Biochemist: What surface does this minibinder cover on translation initiation factor 1A from Candidatus Marsarchaeota group 2? Here are the sequences.

Target: MVEANTPSDKELRKPAEGELLGVIIQLVGYDRAKVRCSDYKVRVCRIPGRMKKKIWLRENDIVLVAPWDFQSDTRGDIVYKYEKDEVRKLKSLGIQLPE

Starting binder: SEEYREDIRGFVEYLREHLREGSSEFQYRYDVGAAIGLLDEIPEYREIAEEFREAKERAETKEEYEEIVREAVERMEELLQ

Predicted starting complex, target first:
């Protein structure tokens, strides 16, 4: 196999259309976070219930944000959290991470 | 069920890291909420979750939130026995 992926090569979650990379700069209670996004805007984002159960957030975590249709420059939803090894993979691929 | 035990074990380790390194008041407030949420999903532990909810309502300082996180670790470790 010349260009086959191995079983250990997990597909790295990448932003879908409309999604942005972001960094958590402040957690606001249990249900929201301020996120600085890759388009340089800070959004107050909701943390969905399924993430509250099994995904625990920390300041400086790298996440994916889906901006809301309404107030899209200032509001959004967190839809994914990158683990440390995934952040390393993003960097190794040359993907610009939010600061 | 037994599935929640692995979730609790992982969460306890996550909280211990925050306590060892020190964290902001905002982080500890989130951590308390996460502990309540996890325990509230387990019927046997809803009374414990309510105890922490009441403690959260009274807390005002970083040190008070941090103490709740420490107590949550202790209680969850006891649940794993």
């Amino acid at each position: 196999m010349v260009e086959a992926n191995t079983p250990s090569d997990k597909e790295l979650r990448k932003p879908a259309e409309g999604e942005l990379l972001g960094v958590i700069i402040q957690l606001v209670g249990y249900d929201r976070a301020k996120v600085r996004c890759s388009d340089y805007k800070v959004r107050v984002c909701r943390i969905p219930g399924r993430m509250k159960k099994k995904i625990w957030l920390r300041e400086n975590d790298i996440v994916l944000v889906a901006p809301w249709d309404f107030q899209s420059d200032t509001r959004g939803d967190i839809v994914y959290k990158y683990e440390k090894d995934e952040v390393r993979k993003l960097k190794s691929l040359g993907i610009q991470l939010p600061e | 069920s037994e599935e929640y035990r692995e979730d609790i074990r992982g969460f306890v380790e996550y909280l211990r890291e925050h306590l060892r390194e020190g964290s902001s008041e905002f982080q500890y407030r989130y951590d308390v909420g996460a502990a309540i949420g996890l325990l509230d999903e387990i019927p046997e532990y809803r009374e414990i979750a309510e105890e922490f909810r009441e403690a959260k309502e009274r807390a005002e300082t970083k040190e008070e939130y941090e103490e709740i996180v420490r107590e949550a670790v202790e209680r969850m470790e006891e649940l794993l026995q």

Structural biologist: It covers mostly loops, with its first two helices lying against the target's Gln26 to Tyr30 and Lys53 to Glu59. That patch mixes aromatic and aliphatic side chains with charged ones. All the structures and effects we discuss are computed predictions, judged at the interface, and none is measured.

Biochemist: The first trial is Y14F. The binder's Tyr14, in helix 1, rests against the target's Trp56. What happens?

Structural biologist: Predicted affinity increases, and the edit is kept. Phe14 still meets Trp56 and also packs against the target's Arg58. Without the hydroxyl, the ring probably sits more comfortably among their nonpolar parts.

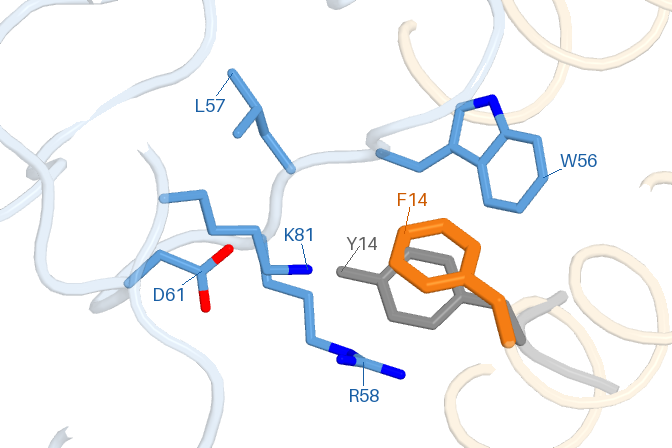
Y14F beside target Trp56, Leu57 and Arg58, with the old side chain gray, the new one orange and target residues blue. Dashes in these pictures mark polar contacts in a single prediction; the text counts only contacts that most of the models share.

Biochemist: What about F26Y, in helix 2, where the binder's phenylalanine lies against the target's Gln26?

Structural biologist: Computed binding goes up, so Tyr26 joins Phe14 in the best design so far. It touches the same glutamine, whose polar end may suit a hydroxyl. Elsewhere, binder Asp7 gains a salt bridge to target Lys54, so the benefit may be partly indirect.

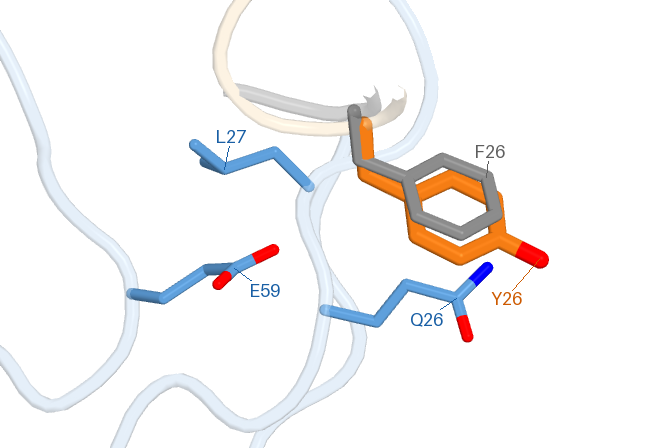
F26Y with target Gln26, Leu27 and Glu59.

Biochemist: Next is D7E+S24H+E41Q. Besides that Asp7 bridge, the binder's loop residue Ser24 hydrogen-bonds to target Glu59, and its Glu41 pairs with target Lys53.

Structural biologist: Predicted affinity decreases sharply, and no reliable binding arrangement emerges. Three polar contacts are disturbed together, so the blame can't be divided.

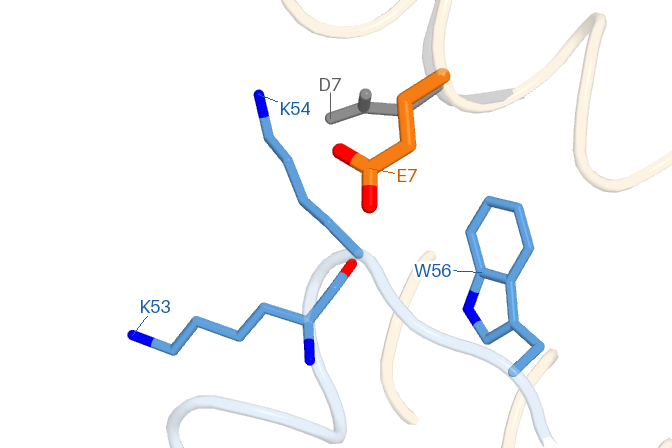
D7E overlaid on the earlier pose, near target Lys53, Lys54 and Trp56.

Biochemist: And Y30N? The binder's Tyr30 touches the target's Leu27, Tyr30, Trp56 and Leu57, and hydrogen-bonds to the Leu57 backbone.

Structural biologist: Computed binding goes far down, leaving the binder's placement uncertain. Asparagine is presumably too short and polar to fill that hydrophobic space or reach the backbone.

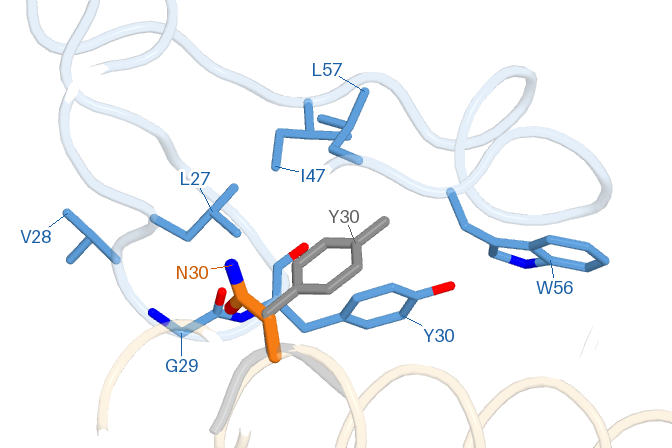
Y30N overlaid on the earlier pose, among target Leu27, Tyr30, Trp56 and Leu57.

Biochemist: E17K reverses a charge in helix 1, where the binder's Glu17 forms a salt bridge with target Arg58.

Structural biologist: There is a large decrease in predicted affinity, with no trustworthy model of the complex. Lysine would face another positive charge, probably turning attraction into repulsion.

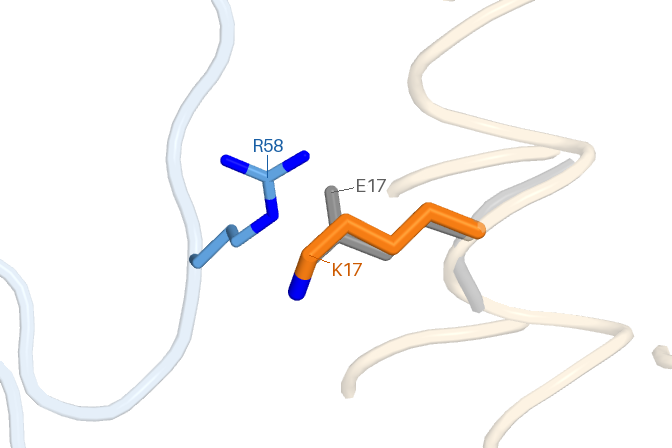
E17K overlaid on the earlier pose, beside target Arg58.

Biochemist: How does H18W+G33M+E41D fare? Binder His18 packs and hydrogen-bonds with target Arg58, Gly33 grazes target Tyr30, and Glu41 pairs with target Lys53.

Structural biologist: Computed binding goes down steeply, and the binder finds no convincing position. Tryptophan and methionine could crowd the interface, but this trial doesn't separate the edits.

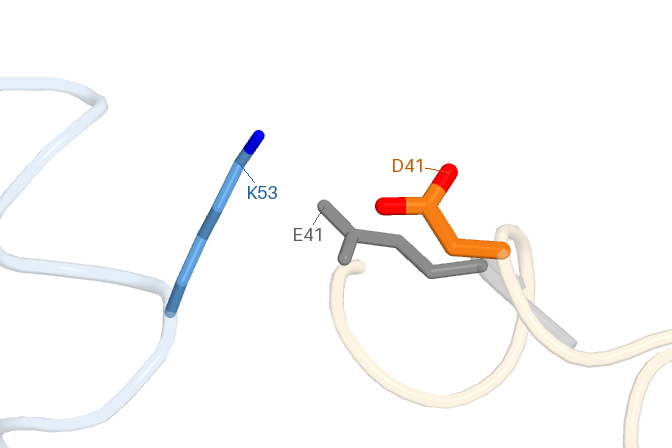
E41D overlaid on the earlier pose, beside target Lys53.

Biochemist: Then E17K+Y26H+Q27L. Binder Glu17 meets target Arg58, Tyr26 meets target Gln26, and Gln27 hydrogen-bonds to the target's backbone at Leu57 and Glu59.

Structural biologist: Predicted affinity decreases greatly, with no dependable pose. Leucine can't make those hydrogen bonds, but E17K causes a large loss by itself, so we learn little about the other two.

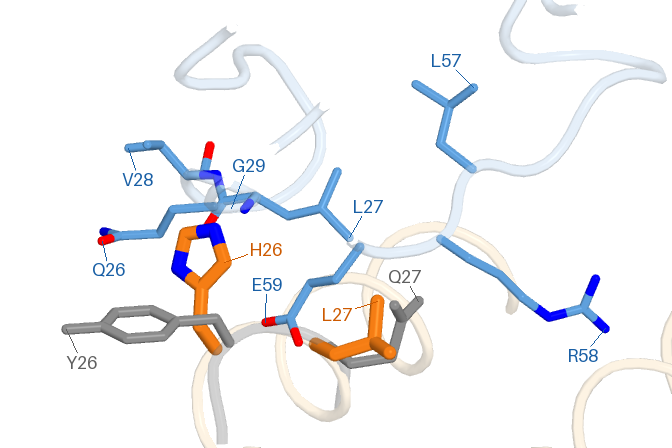
Q27L and Y26H overlaid on the earlier pose, near target Gln26, Leu57 and Glu59.

Biochemist: What of D7M+E17Q+A34I? It removes the binder's salt bridges from Asp7 to target Lys54 and from Glu17 to target Arg58, and enlarges Ala34, which touches target Tyr30.

Structural biologist: Computed binding is about unchanged, and the edits aren't adopted. Met7 lies against target Lys53 and Trp56, Gln17 hydrogen-bonds to Arg58, and Ile34 touches target Lys52. Binder Gln27 also packs against Arg58. These contacts may offset the lost bridges, and a neutral partner for Arg58 seems acceptable in this combination.

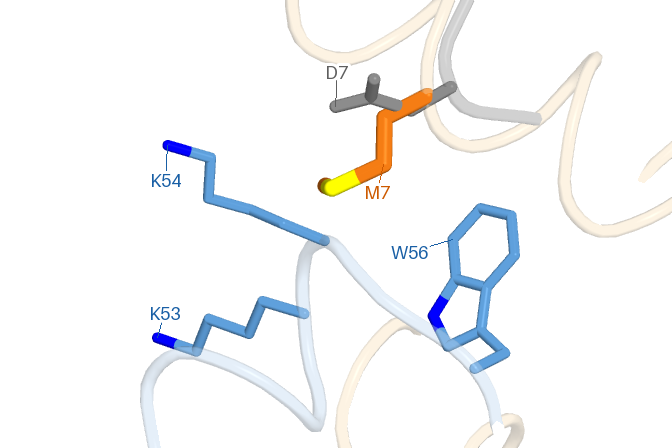
D7M with target Lys53, Lys54 and Trp56.

Biochemist: Now F11I+Y30W+E41K. Binder Phe11 leans on target Trp56, binder Tyr30 sits between the target's leucines and aromatics, and Glu41 pairs with target Lys53.

Structural biologist: Down goes computed binding, by a wide margin, and the complex can't be modelled with confidence. Each edit could contribute: isoleucine removes a ring, tryptophan adds bulk without a hydroxyl, and lysine faces a like charge.

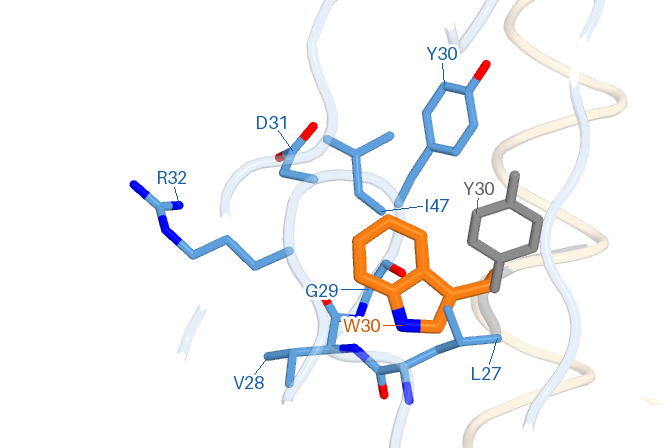
Y30W overlaid on the earlier pose, near target Leu27, Tyr30 and Ile47.

Biochemist: What does Y26E do? It puts an acid in place of the binder ring that rests on target Gln26.

Structural biologist: Predicted affinity decreases markedly. The binder adopts a different pose, with Glu26 only brushing the target's Val2 and Ala4. The ring's flat face may help hold the original arrangement.

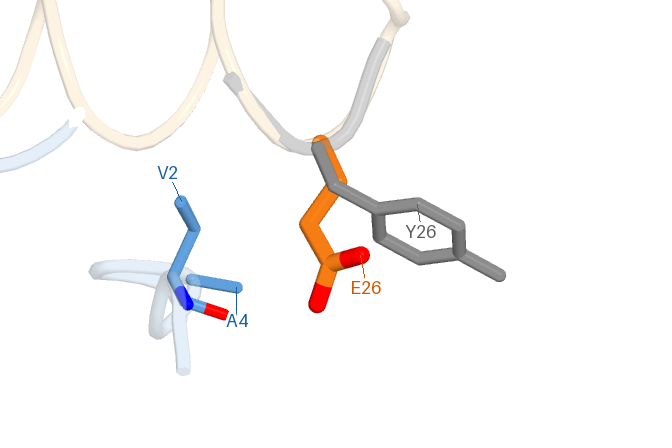
Y26E near target Val2 and Ala4, with the old binder overlaid on the new pose.

Biochemist: Consider D7E+A34L+E41D. The binder's Asp7 and Glu41 pair with target Lys54 and Lys53, and its Ala34 touches target Tyr30.

Structural biologist: Computed binding goes down a long way. Asp41 keeps its salt bridge, but Glu7 trades its own for contact with target Trp56. Leu34 touches target Tyr30 and Trp56, while the binder's Tyr30 loses contact with Trp56. Leucine may be intruding on that packing, though it isn't tested alone.

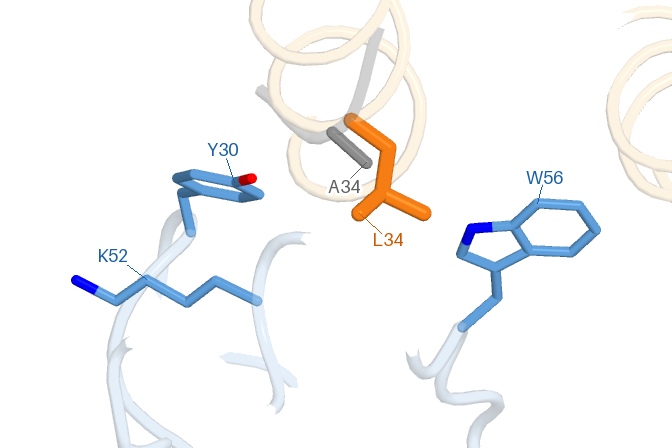
A34L with target Tyr30, Lys52 and Trp56.

Biochemist: And E17I+Y26L+Q27R? These replace the binder's salt bridge to target Arg58, its ring against target Gln26, and its amide bonded to the target's Leu57 and Glu59 backbone.

Structural biologist: The result is a steep decrease in predicted affinity and an unresolved pose. Isoleucine offers Arg58 no polar partner, leucine lacks a ring, and arginine brings positive charge near Arg58. Any of these might matter.

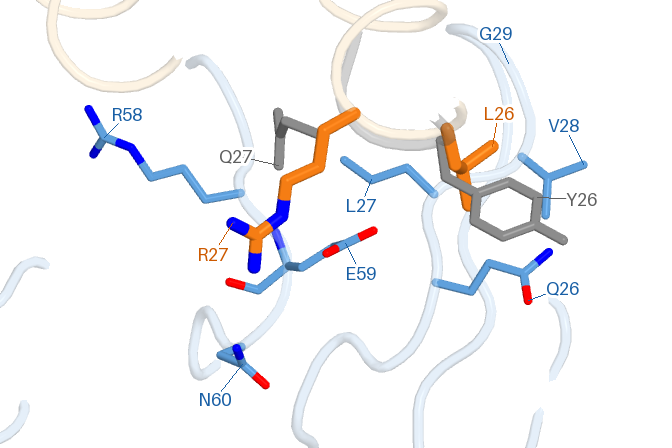
Q27R and Y26L overlaid on the earlier pose, near target Gln26, Arg58 and Glu59.

Biochemist: Y30I puts a branched hydrophobic residue where the binder's tyrosine touches target Leu27, Tyr30, Trp56 and Leu57.

Structural biologist: Computed binding goes down heavily, and no clear placement remains. Taken with asparagine and the tryptophan combination, this suggests the site needs tyrosine's particular shape and reach, probably including its hydrogen bond to the Leu57 backbone.

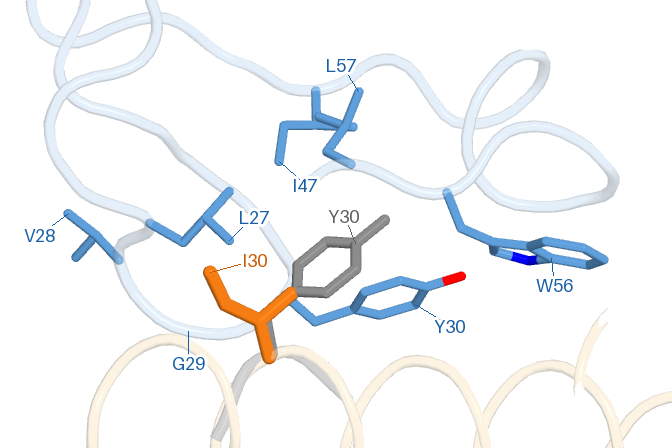
Y30I overlaid on the earlier pose, among target Leu27, Tyr30, Trp56 and Leu57.

Biochemist: Next comes G37D+E41D+E64D. Binder Glu41 pairs with target Lys53, while Gly37 in helix 2 and Glu64 in helix 4 have no consistent target contact.

Structural biologist: Predicted affinity increases, and all three edits enter the best design so far. Asp37 hydrogen-bonds to target Tyr30, packs against it and Lys53, and forms a salt bridge with Lys53. Asp41 keeps its own bridge, and Asp64 stays out of contact. A second acid beside that lysine is a plausible explanation, but no edit is isolated.

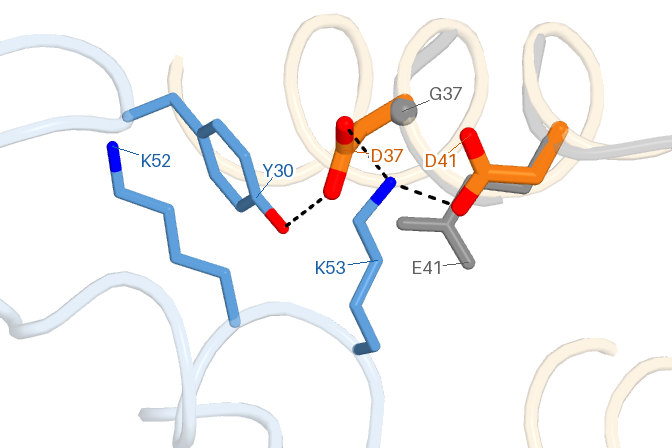
G37D and E41D with target Tyr30, Lys52 and Lys53.

Biochemist: What about D31L? The binder's Asp31, in helix 2, makes no lasting contact with the target.

Structural biologist: Computed binding goes sharply down, with no credible pose. The contacts don't explain this. Asp31 might support the binder's own structure, but that is a guess.

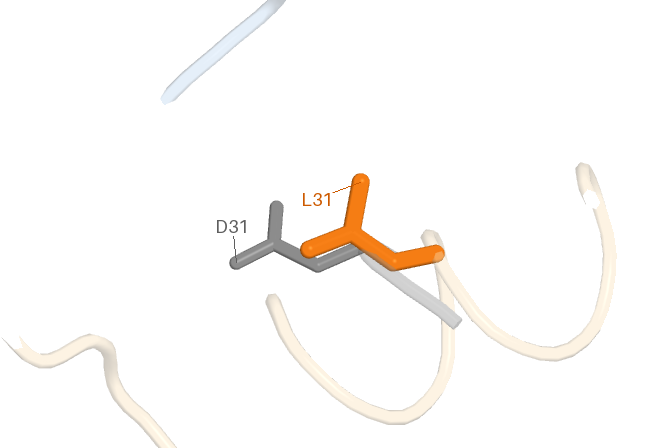
D31L, with no target residue close enough to be drawn.

Biochemist: And A34V, a modest enlargement of the binder's alanine beside target Tyr30?

Structural biologist: Predicted affinity holds about steady, so alanine stays. Val34 touches target Tyr30 and Trp56, and binder Leu38 now reaches target Lys53. There seems to be room for valine, but the added contacts bring no clear benefit.

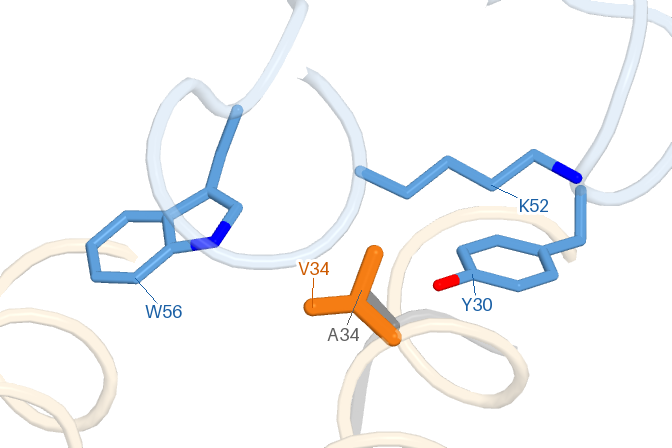
A34V with target Tyr30, Lys52 and Trp56.

Biochemist: Take E17F+Q27L+D37G. Binder Glu17 now pairs with both Arg58 and Lys84 of the target, Gln27 bonds to the target's Leu57 and Glu59 backbone, and Asp37 engages target Tyr30 and Lys53.

Structural biologist: A large decrease in predicted affinity follows, and the binder's position becomes uncertain. None of the new side chains can hydrogen-bond or form a salt bridge, which likely leaves several polar target groups without partners.

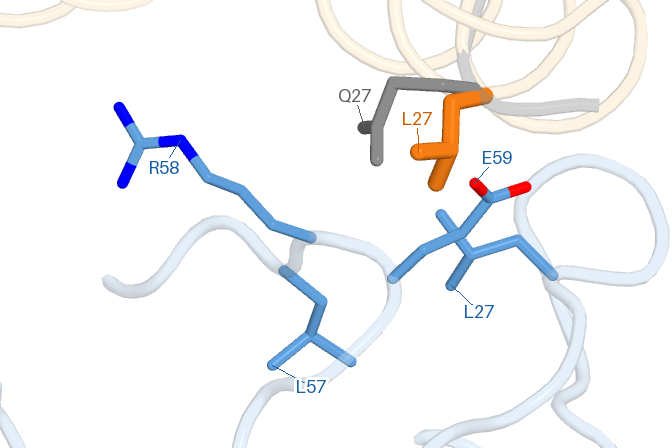
Q27L overlaid on the earlier pose, near target Leu57, Arg58 and Glu59.

Biochemist: How about H18G+Y26F+D41E? Binder His18 packs and hydrogen-bonds with target Arg58, Tyr26 rests on target Gln26, and Asp41 pairs with target Lys53.

Structural biologist: Computed binding stays roughly level, and nothing is carried forward. Gly18 hardly reaches Arg58, but binder Phe14 gains a backbone hydrogen bond with it, and binder Asp7 packs against target Lys54, perhaps compensating. Phe26 still meets Gln26, and Glu41 keeps the salt bridge.

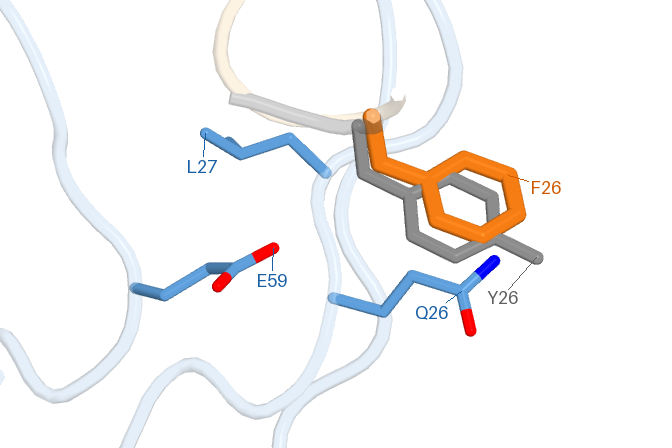
Y26F with target Gln26, Leu27 and Glu59.

Biochemist: What happens with Y26L alone, replacing the binder's ring against target Gln26?

Structural biologist: Predicted affinity decreases substantially, although Leu26 still touches Gln26. The contacts alone don't account for that. Since phenylalanine and tyrosine are accommodated, while variants with leucine, glutamate or histidine fare poorly, I infer a preference for a six-membered aromatic ring.

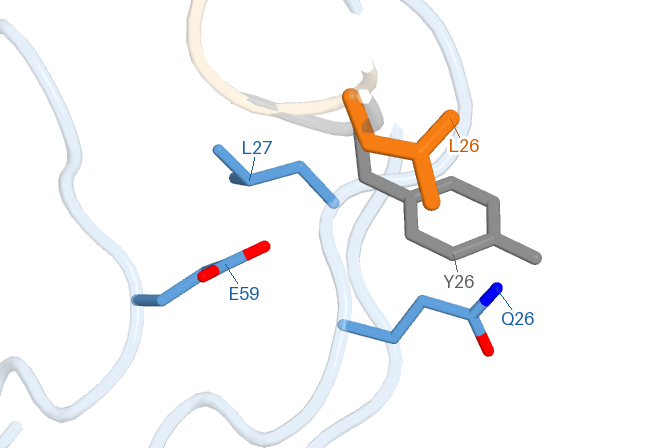
Y26L with target Gln26, Leu27 and Glu59.

Biochemist: Which design is best overall?

Structural biologist: The one carrying Y14F+F26Y+G37D+E41D+E64D. Its predicted affinity is far above that of the starting binder, and its interface is modelled with confidence.

Final binder: SEEYREDIRGFVEFLREHLREGSSEYQYRYDVGAAIDLLDDIPEYREIAEEFREAKERAETKEDYEEIVREAVERMEELLQ

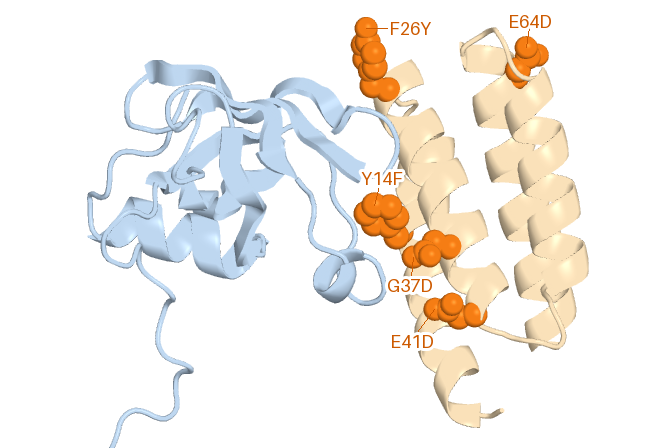
The whole final complex, with the target pale blue, the binder pale orange and side chains that differ from the start as orange spheres.

Biochemist: So what does this target want from a binder?

Structural biologist: The predictions favor an aromatic center. Binder Tyr30 sits among the target's Leu27, Tyr30, Trp56 and Leu57 and bonds to its backbone. Phe11 and Phe14 cover target Trp56, and position 26 needs a ring, preferably tyrosine, against target Gln26.

Around that center, they favor polar partners: binder Glu17 for the target's Arg58 and Lys84, and acids at 37 and 41 for its Lys53. Binder Gln27 bonds to the target's backbone and Ser24 to its Glu59, though neither is edited alone. Binder positions 7, 18 and 34 allow some variation, at least in certain combinations.

The predictions argue against a positive charge at binder position 17, replacing its Tyr30, removing its ring at 26, or swapping its Asp31 for leucine, even though that residue has no steady contact with the target.